The surface this nanobody covered was mostly beta strand, with exposed aromatic and aliphatic side chains set among charged ones and a few loop residues alongside. It belongs to an RHS repeat domain-containing protein from Ornithobacterium rhinotracheale, and the sequence may be a single domain.

Target: MQEVFENGGVYEYQYNSKGLLIKKSMKISRHQEQTEEYKYDEEGRCVFKLTRFIDWVTDRKWSETEKYEFNEKGQKIKMISFFDTHQSKTRPDNDVFHDYTYDEKNGNLIRITQKNSQGETLKVENYTYDEDGNLIKENKRDGESEKEDIINYNYIYF

Starting nanobody: QVQLQESGGGLVQAGESLRLSCAASGGISSDYAMGWFRQAPGKEREFVASIRWLNGFTYAMDFVKGRFTISRDNSKNTLYLQMNSLKPEDTAVYYCAAATNWGRPPFINLYTYWGQGTQVTVSS

Predicted complex (target, then binder):
Amino acid sequence: MQEVFENGGVYEYQYNSKGLLIKKSMKISRHQEQTEEYKYDEEGRCVFKLTRFIDWVTDRKWSETEKYEFNEKGQKIKMISFFDTHQSKTRPDNDVFHDYTYDEKNGNLIRITQKNSQGETLKVENYTYDEDGNLIKENKRDGESEKEDIINYNYIYF
Amino acid sequence: QVQLQESGGGLVQAGESLRLSCAASGGISSDYAMGWFRQAPGKEREFVASIRWLNGFTYAMDFVKGRFTISRDNSKNTLYLQMNSLKPEDTAVYYCAAATNWGRPPFINLYTYWGQGTQVTVSS
Repeated sequence: MQEVFENGGVYEYQYNSKGLLIKKSMKISRHQEQTEEYKYDEEGRCVFKLTRFIDWVTDRKWSETEKYEFNEKGQKIKMISFFDTHQSKTRPDNDVFHDYTYDEKNGNLIRITQKNSQGETLKVENYTYDEDGNLIKENKRDGESEKEDIINYNYIYF
Repeated sequence: QVQLQESGGGLVQAGESLRLSCAASGGISSDYAMGWFRQAPGKEREFVASIRWLNGFTYAMDFVKGRFTISRDNSKNTLYLQMNSLKPEDTAVYYCAAATNWGRPPFINLYTYWGQGTQVTVSS
């Protein structure tokens, strides 16, 4: 399937025999391409995503890798991401480790913690829900500066 | 939405330094890549350097490596570009920009928010 965007970009899609997306390609310009590749476990859950950017004129490359882990209930519990600019022989450490925590009674996602490879906290996001399962509060706390961003949601029913 | 405003440009002699700032009103998401671009008269706008807001990971073009340093102050929602050992070839309008997904390459069409620019002039 091909789609054309305002800047002349074209998307192409590839699927495996189970109908799951395994590759998505986009020409960003005549000389620039973005691709995304996906892998799945036996239950059809995405466990791996690789994004590549290539500029054929300058021979510049980027890549971003994401790896996911799931619990037995099918909930995502971990994600590791890292980025490679291909500027040097050894990739600098930029790994971000995500942990996802769920309420055991209702299965709502209540916390995401992001850490670097030294175990230092980069960010903590906390989510609070009402009795009907609607999100009513987000609290995002920066691990370095302790700055907090709080969003409250109010639902009005007539 | 997010507005970006550059400051710190001016006229300097070759070999001197300048520090550019980019203030973001409305805040900067930790998911953003923030960067500097520049445009000399009669030339296309070109990428200079970028930083991932979440963890401060940086990337800079070879032509400025060792001379320019990109940094951020998360508490002030401010991006910086420290420019040392300036050359006449560095004369340009410098733009602050943001991409809504981190890890963006130096492709100008992937940056969503832009400042209005600040002039840097380096005389010989």

Every structure and binding outcome here was computed, and none was measured. Residues are numbered sequentially along each chain, not by an antibody scheme. All edits were to the nanobody, and each design was compared with the parent, meaning the best design so far.

## Design 1: Ser30Asn

Ser30 in CDR1 hydrogen-bonded to target Lys123 and lay against it. With Asn there, predicted binding was far weaker. No reliable pose emerged, so the cause is uncertain, but the larger amide may not have fitted where the small hydroxyl did.

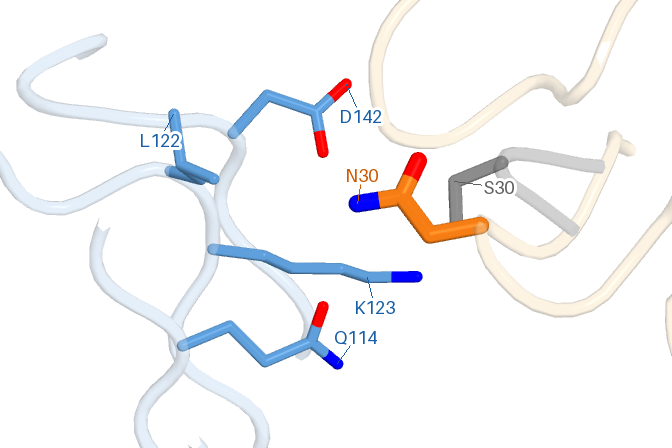
Ser30Asn, with the old side chain gray, the new one orange, and target Gln114, Leu122, Lys123 and Asp142 blue. The close-ups each come from a single predicted structure, whose polar contacts are dashed; the text goes by what most predictions agree on, which may be fewer bonds.

## Design 2: Pro105Phe

Pro105 in CDR3 rested on target Phe53 and Trp62. The Phe variant outperformed the start in silico and became the parent.

Phe105 touched only Trp62, plausibly a good partner for an aromatic ring. Elsewhere, a few packing contacts disappeared, while binder Asp31 gained a salt bridge to target Lys123, Asn55 a hydrogen bond to the target Asn94 backbone, and Arg104 one to target Gln34. Some of the benefit may therefore have been indirect.

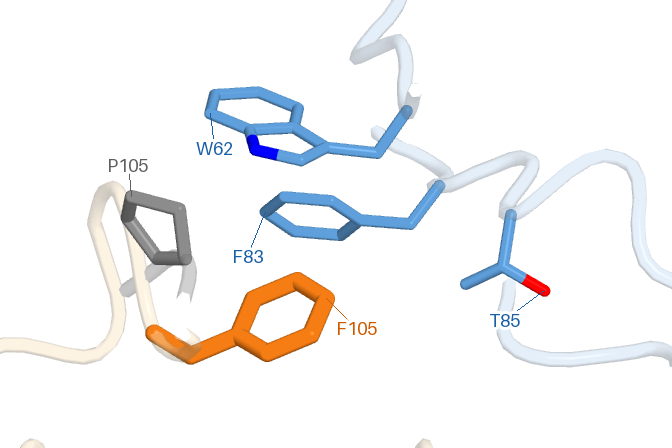
Pro105Phe near target Trp62, Phe83 and Thr85, with the old binder laid onto the new pose.

## Design 3: Ala99Leu, Arg104Tyr, Phe105Pro

In CDR3, Ala99 had no steady target contact, Arg104 hydrogen-bonded to target Gln34, and Phe105 lay on target Trp62. The calculation disfavored this combination.

Leu99 stayed off the target, Tyr104 met Phe53 and Trp62, and Pro105 kept Trp62. Binder Asp31 lost its salt bridge. Restoring proline may have undone the previous gain, though the other edits could have contributed.

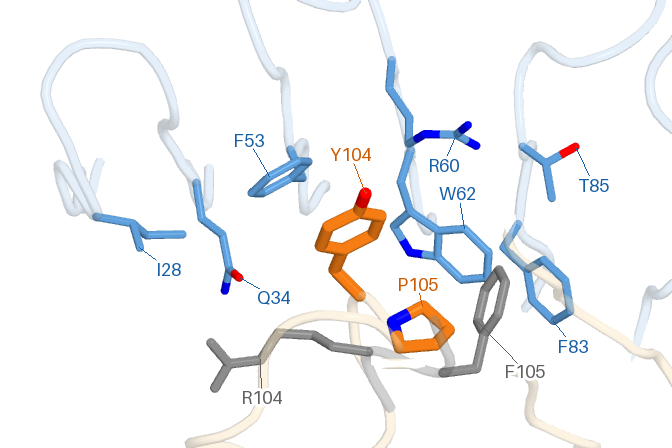
Arg104Tyr and Phe105Pro, with target residues including Gln34, Phe53 and Trp62.

## Design 4: Arg104Tyr, Pro106Leu, Phe107Leu

Along CDR3, Arg104 bonded to target Gln34, Pro106 touched target Trp62, and Phe107 touched target Phe53. This design was superior by the score, and all three edits were carried forward.

Leu106 spread across target Phe53, Arg60 and Trp62, Leu107 kept Phe53, and Tyr104 made no lasting contact. Leucine's longer reach at 106 is a plausible explanation, but it was not tested alone.

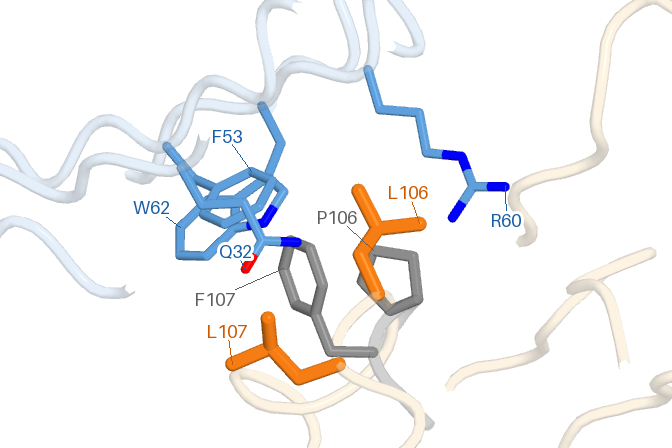
Pro106Leu and Phe107Leu beside target Gln32, Phe53, Arg60 and Trp62.

## Design 5: Asn55Asp, Trp102Phe, Leu106Ala

Asn55 in CDR2 bonded to the target Asn94 backbone and touched Leu122. In CDR3, Trp102 sat on target Phe83, and Leu106 covered target Phe53, Arg60 and Trp62. Together, the edits were predicted to be deleterious.

Asp55 lost the hydrogen bond, Phe102 retained Phe83, and Ala106 reached only Trp62. New hydrogen bonds from binder Arg52 and Tyr59 apparently did not offset the lost bond and reduced nonpolar coverage.

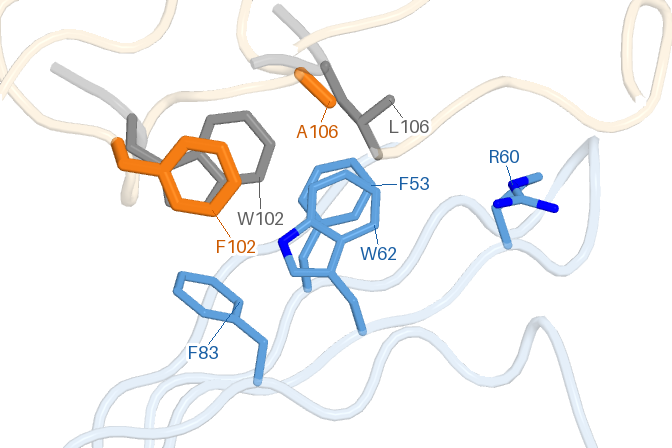
Leu106Ala and Trp102Phe with target Phe53, Arg60, Trp62 and Phe83.

## Design 6: Leu54Gly, Phe57Ile, Phe105Leu

In CDR2, Leu54 contacted target Val96 and Leu122, and Phe57 contacted target Phe83, Thr85 and Asn94. Phe105 lay on target Trp62. The variant underperformed badly in silico and could not be placed with confidence. Shrinking three hydrophobic side chains at once probably removed too much packing.

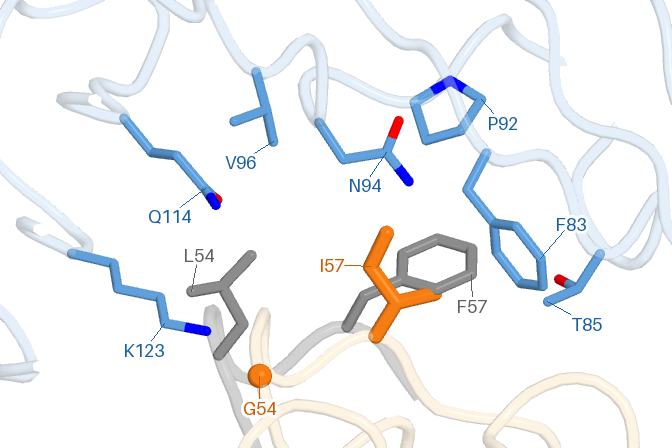
Phe57Ile and Leu54Gly, with target residues including Phe83, Thr85, Asn94 and Val96.

## Design 7: Leu54Met

This time only Leu54, the partner of target Val96 and Leu122, was changed. Predicted binding was much weaker, again without a dependable pose. Methionine is hydrophobic too, but longer and more flexible, which suggests that this site needed leucine's particular shape.

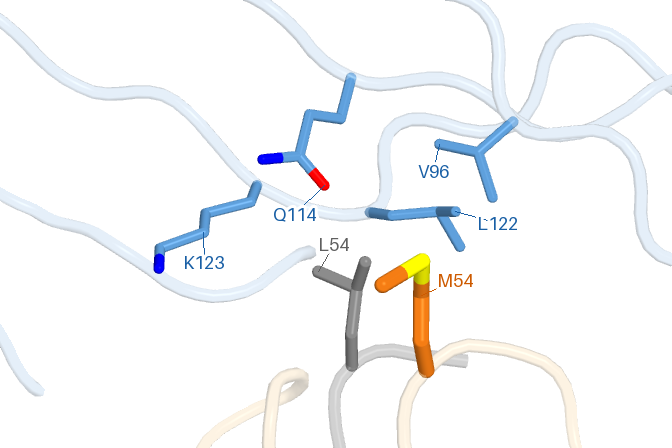
Leu54Met near target Val96, Gln114, Leu122 and Lys123.

## Design 8: Asn55Tyr, Phe105Val, Leu107Tyr

Asn55 had engaged the target Asn94 backbone and Leu122, while Phe105 and Leu107 rested on target Trp62 and Phe53, respectively. The result was far inferior by the score.

The pose shifted. Tyr55 touched target Val96 and Leu122 and bonded to Gln114, while binder Leu54 lost Val96. Val105 had no stable contact, Tyr107 only grazed target Gln32 and Phe53, and Leu106 left Trp62. The new CDR2 contacts seemingly could not compensate for a loosened CDR3.

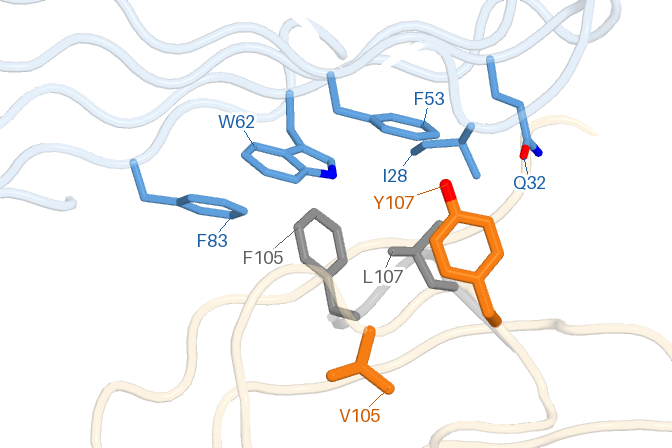
Leu107Tyr and Phe105Val with target Ile28, Gln32, Phe53, Trp62 and Phe83.

## Design 9: Thr100Glu, Phe105Leu, Leu107Phe

Thr100 in CDR3 made no consistent target contact, whereas Phe105 met target Trp62 and Leu107 met target Phe53. The calculation strongly disfavored these edits.

Glu100 remained out of contact, and Leu105 left Trp62, merely brushing target Thr85. Phe107 packed against target Gln32 and Phe53, while Leu106 lost Phe53. Giving up the ring at 105 may have been costly, although an effect of the added charge cannot be excluded.

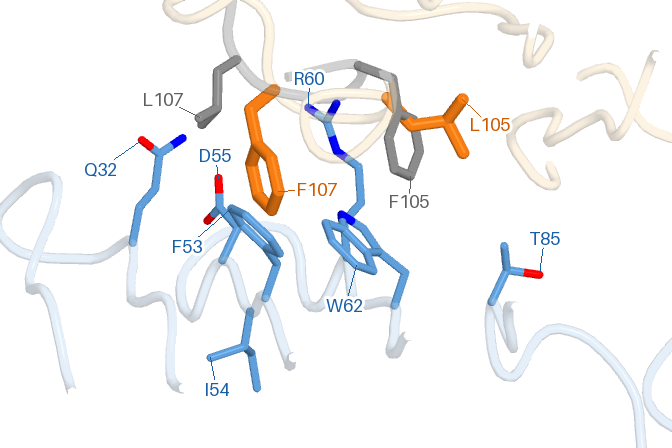
Leu107Phe and Phe105Leu, with target residues including Gln32, Phe53, Trp62 and Thr85.

## Design 10: Phe57Ile, Thr100Glu, Phe105Leu

Phe57 spanned target Phe83, Thr85 and Asn94, Thr100 had no steady partner, and Phe105 sat on target Trp62. This set was predicted to be highly deleterious.

Ile57 lost Thr85, Glu100 again found no partner, and Leu105 traded Trp62 for Phe83. Binder Asn55 also lost its hydrogen bond. The two edits shared with design 9 were natural suspects, but neither was isolated.

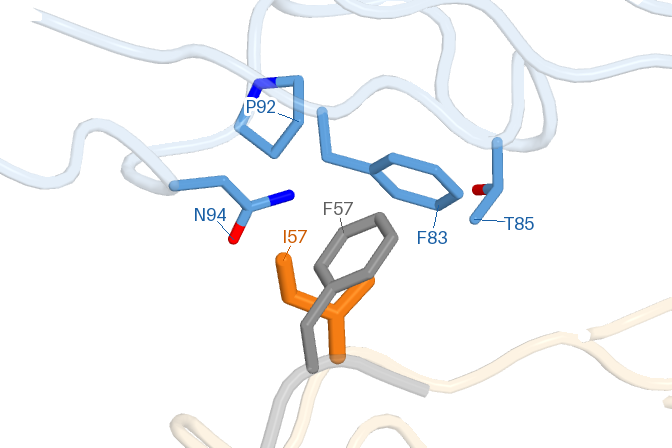
Phe57Ile beside target Phe83, Thr85, Pro92 and Asn94.

## Design 11: Leu54Ile, Tyr59Ser, Trp102His

Leu54 lay on target Val96 and Leu122, Tyr59 in CDR2 on target Thr85 and Gln87, and Trp102 on target Phe83. Replacing all three made predicted binding far weaker and left no credible pose. Isoleucine branches closer to the backbone than leucine, and two large aromatics became smaller polar residues, so any of the edits could have spoiled the fit.

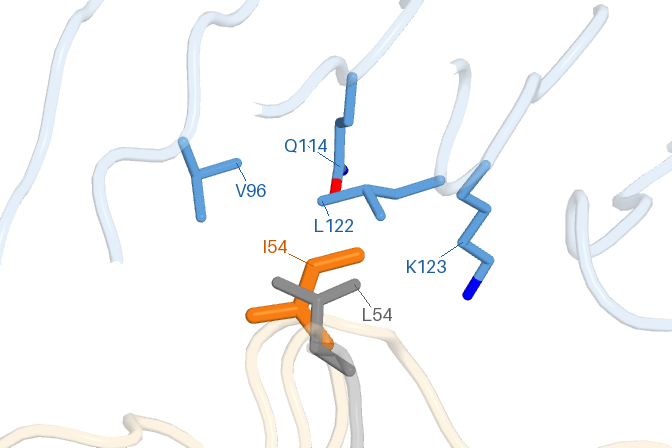
Leu54Ile with target Val96, Gln114, Leu122 and Lys123.

## Design 12: Leu54Ser, Phe57Ile, Trp102Phe

Leu54 contacted target Val96 and Leu122, while Phe57 and Trp102 shared target Phe83, with Phe57 also reaching Thr85 and Asn94. This design fell far below the parent by the score, and its placement was uncertain. A small hydroxyl at 54 would cover two aliphatic partners poorly, though the accompanying edits cloud that inference.

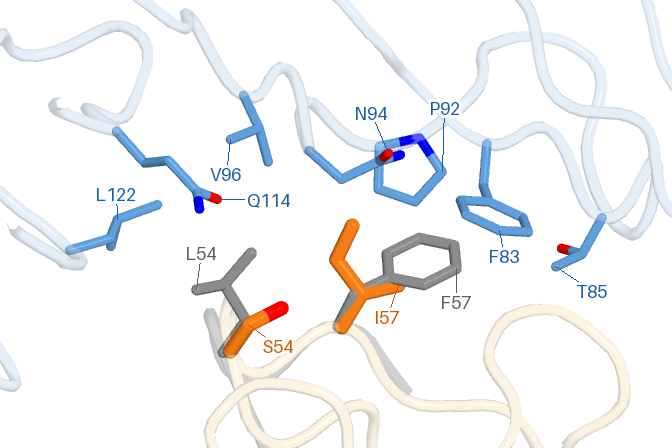
Phe57Ile and Leu54Ser, laid onto the earlier design's pose, with target residues including Phe83, Asn94, Val96 and Leu122.

## Design 13: Phe57Leu, Thr100Lys, Thr112Val

Phe57 packed against target Phe83, Thr85 and Asn94, and neither CDR3 threonine touched the target consistently. The calculation favored this design, making it the new parent.

Leu57 kept all three partners, so a ring was apparently unnecessary there. Lys100 and Val112 stayed off the target, and binder Phe105 gained target Phe83. Binder Asn55 and Asn77 lost hydrogen bonds, and Arg72 lost a salt bridge. These mixed changes do not clearly explain the improvement.

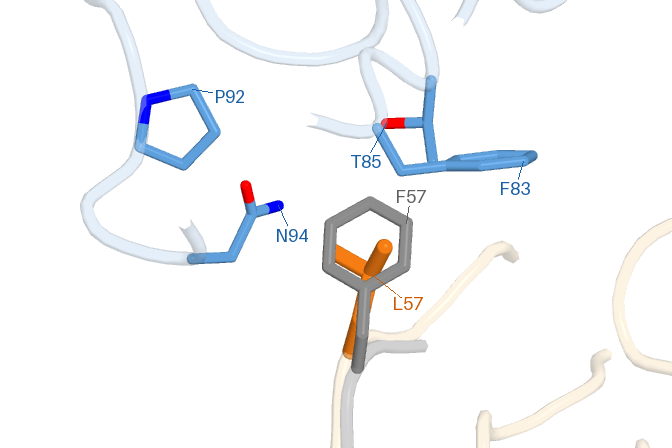
Phe57Leu against target Phe83, Thr85, Pro92 and Asn94.

## Design 14: Arg52Asn

Arg52 in CDR2 made only glancing contact with target Glu64, Phe83 and Val96. The Asn variant underperformed by a wide margin in silico.

Asn52 just skimmed Phe83, and binder Phe105 lost that partner, although Ser30 and Asn55 gained hydrogen bonds. Such light contacts hardly account for the drop. Arginine may have supported neighboring side chains or complemented the charge of Glu64.

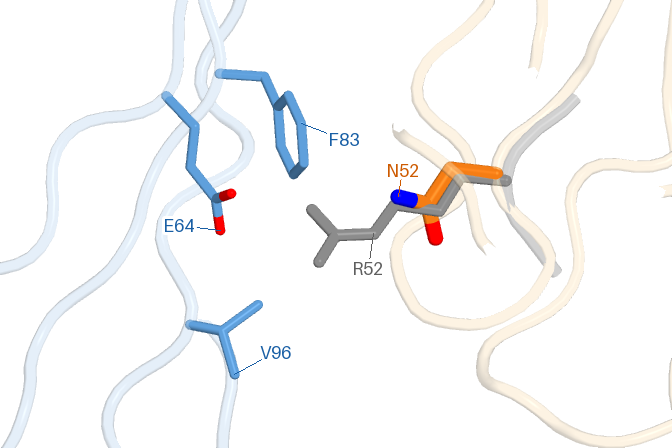
Arg52Asn near target Glu64, Phe83 and Val96.

## Design 15: Leu57Tyr, Tyr59Asn, Leu106Asp

Leu57 touched target Phe83, Thr85 and Asn94, Tyr59 touched target Thr85 and Gln87, and Leu106 touched target Phe53 and Arg60. Predicted binding came out much weaker.

Tyr57 added target Pro92 and hydrogen bonds to Thr85. Asn59 bonded to Arg60 but lost Gln87, and Asp106 kept only Arg60. Lost packing, along with a carboxylate near a hydrophobic patch, may have outweighed the new bonds.

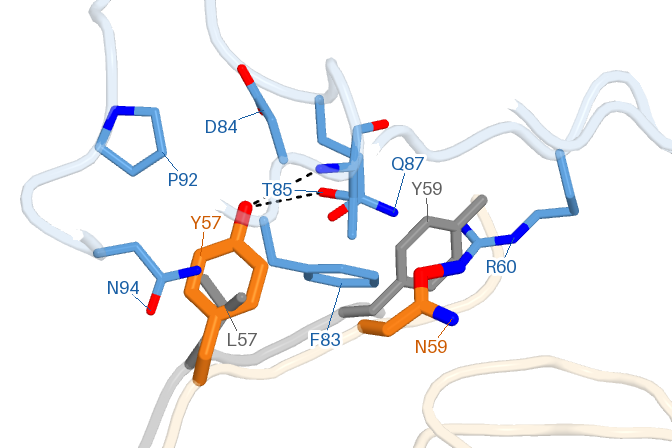
Leu57Tyr and Tyr59Asn, with target residues including Arg60, Thr85, Gln87 and Pro92.

## What the predictions favor

Design 13 was the best overall, far superior to the start by the score and with a confidently modelled interface. It carried Phe57Leu, Thr100Lys, Arg104Tyr, Pro105Phe, Pro106Leu, Phe107Leu and Thr112Val.

Final nanobody: QVQLQESGGGLVQAGESLRLSCAASGGISSDYAMGWFRQAPGKEREFVASIRWLNGLTYAMDFVKGRFTISRDNSKNTLYLQMNSLKPEDTAVYYCAAAKNWGYFLLINLYVYWGQGTQVTVSS

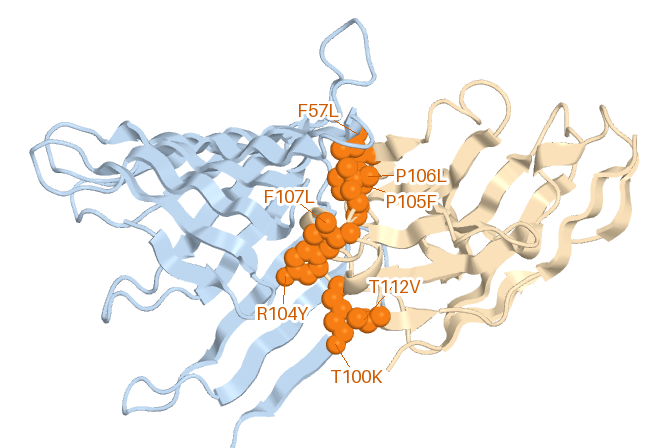
The final complex, with the target pale blue, the binder pale orange and side chains that differ from the start as orange spheres.

The predictions favored close hydrophobic coverage of the target's strands. In CDR2, that meant Leu54 on target Val96 and Leu122, Leu57 on target Phe83, Thr85 and Asn94, and Tyr59 on target Thr85 and Gln87. In CDR3, it meant aromatic Trp102 on target Phe83, Phe105 on target Trp62 and Phe83, and leucines at 106 and 107 over target Phe53.

Polar contacts completed the final model: binder Ser30 bonded to target Asp142, Asp31 paired with target Lys123, and the Ala60 backbone bonded to target Gln87. Single edits supported Ser30, Arg52, Leu54 and Phe105, while the other preferences rested on contacts or combined edits.

The calculations argued against replacing Leu54, even conservatively, against Asn at 30 or 52, and against giving up the ring at 105. More tentatively, they disfavored small or acidic residues at 106 and trading hydrophobic packing for extra hydrogen bonds.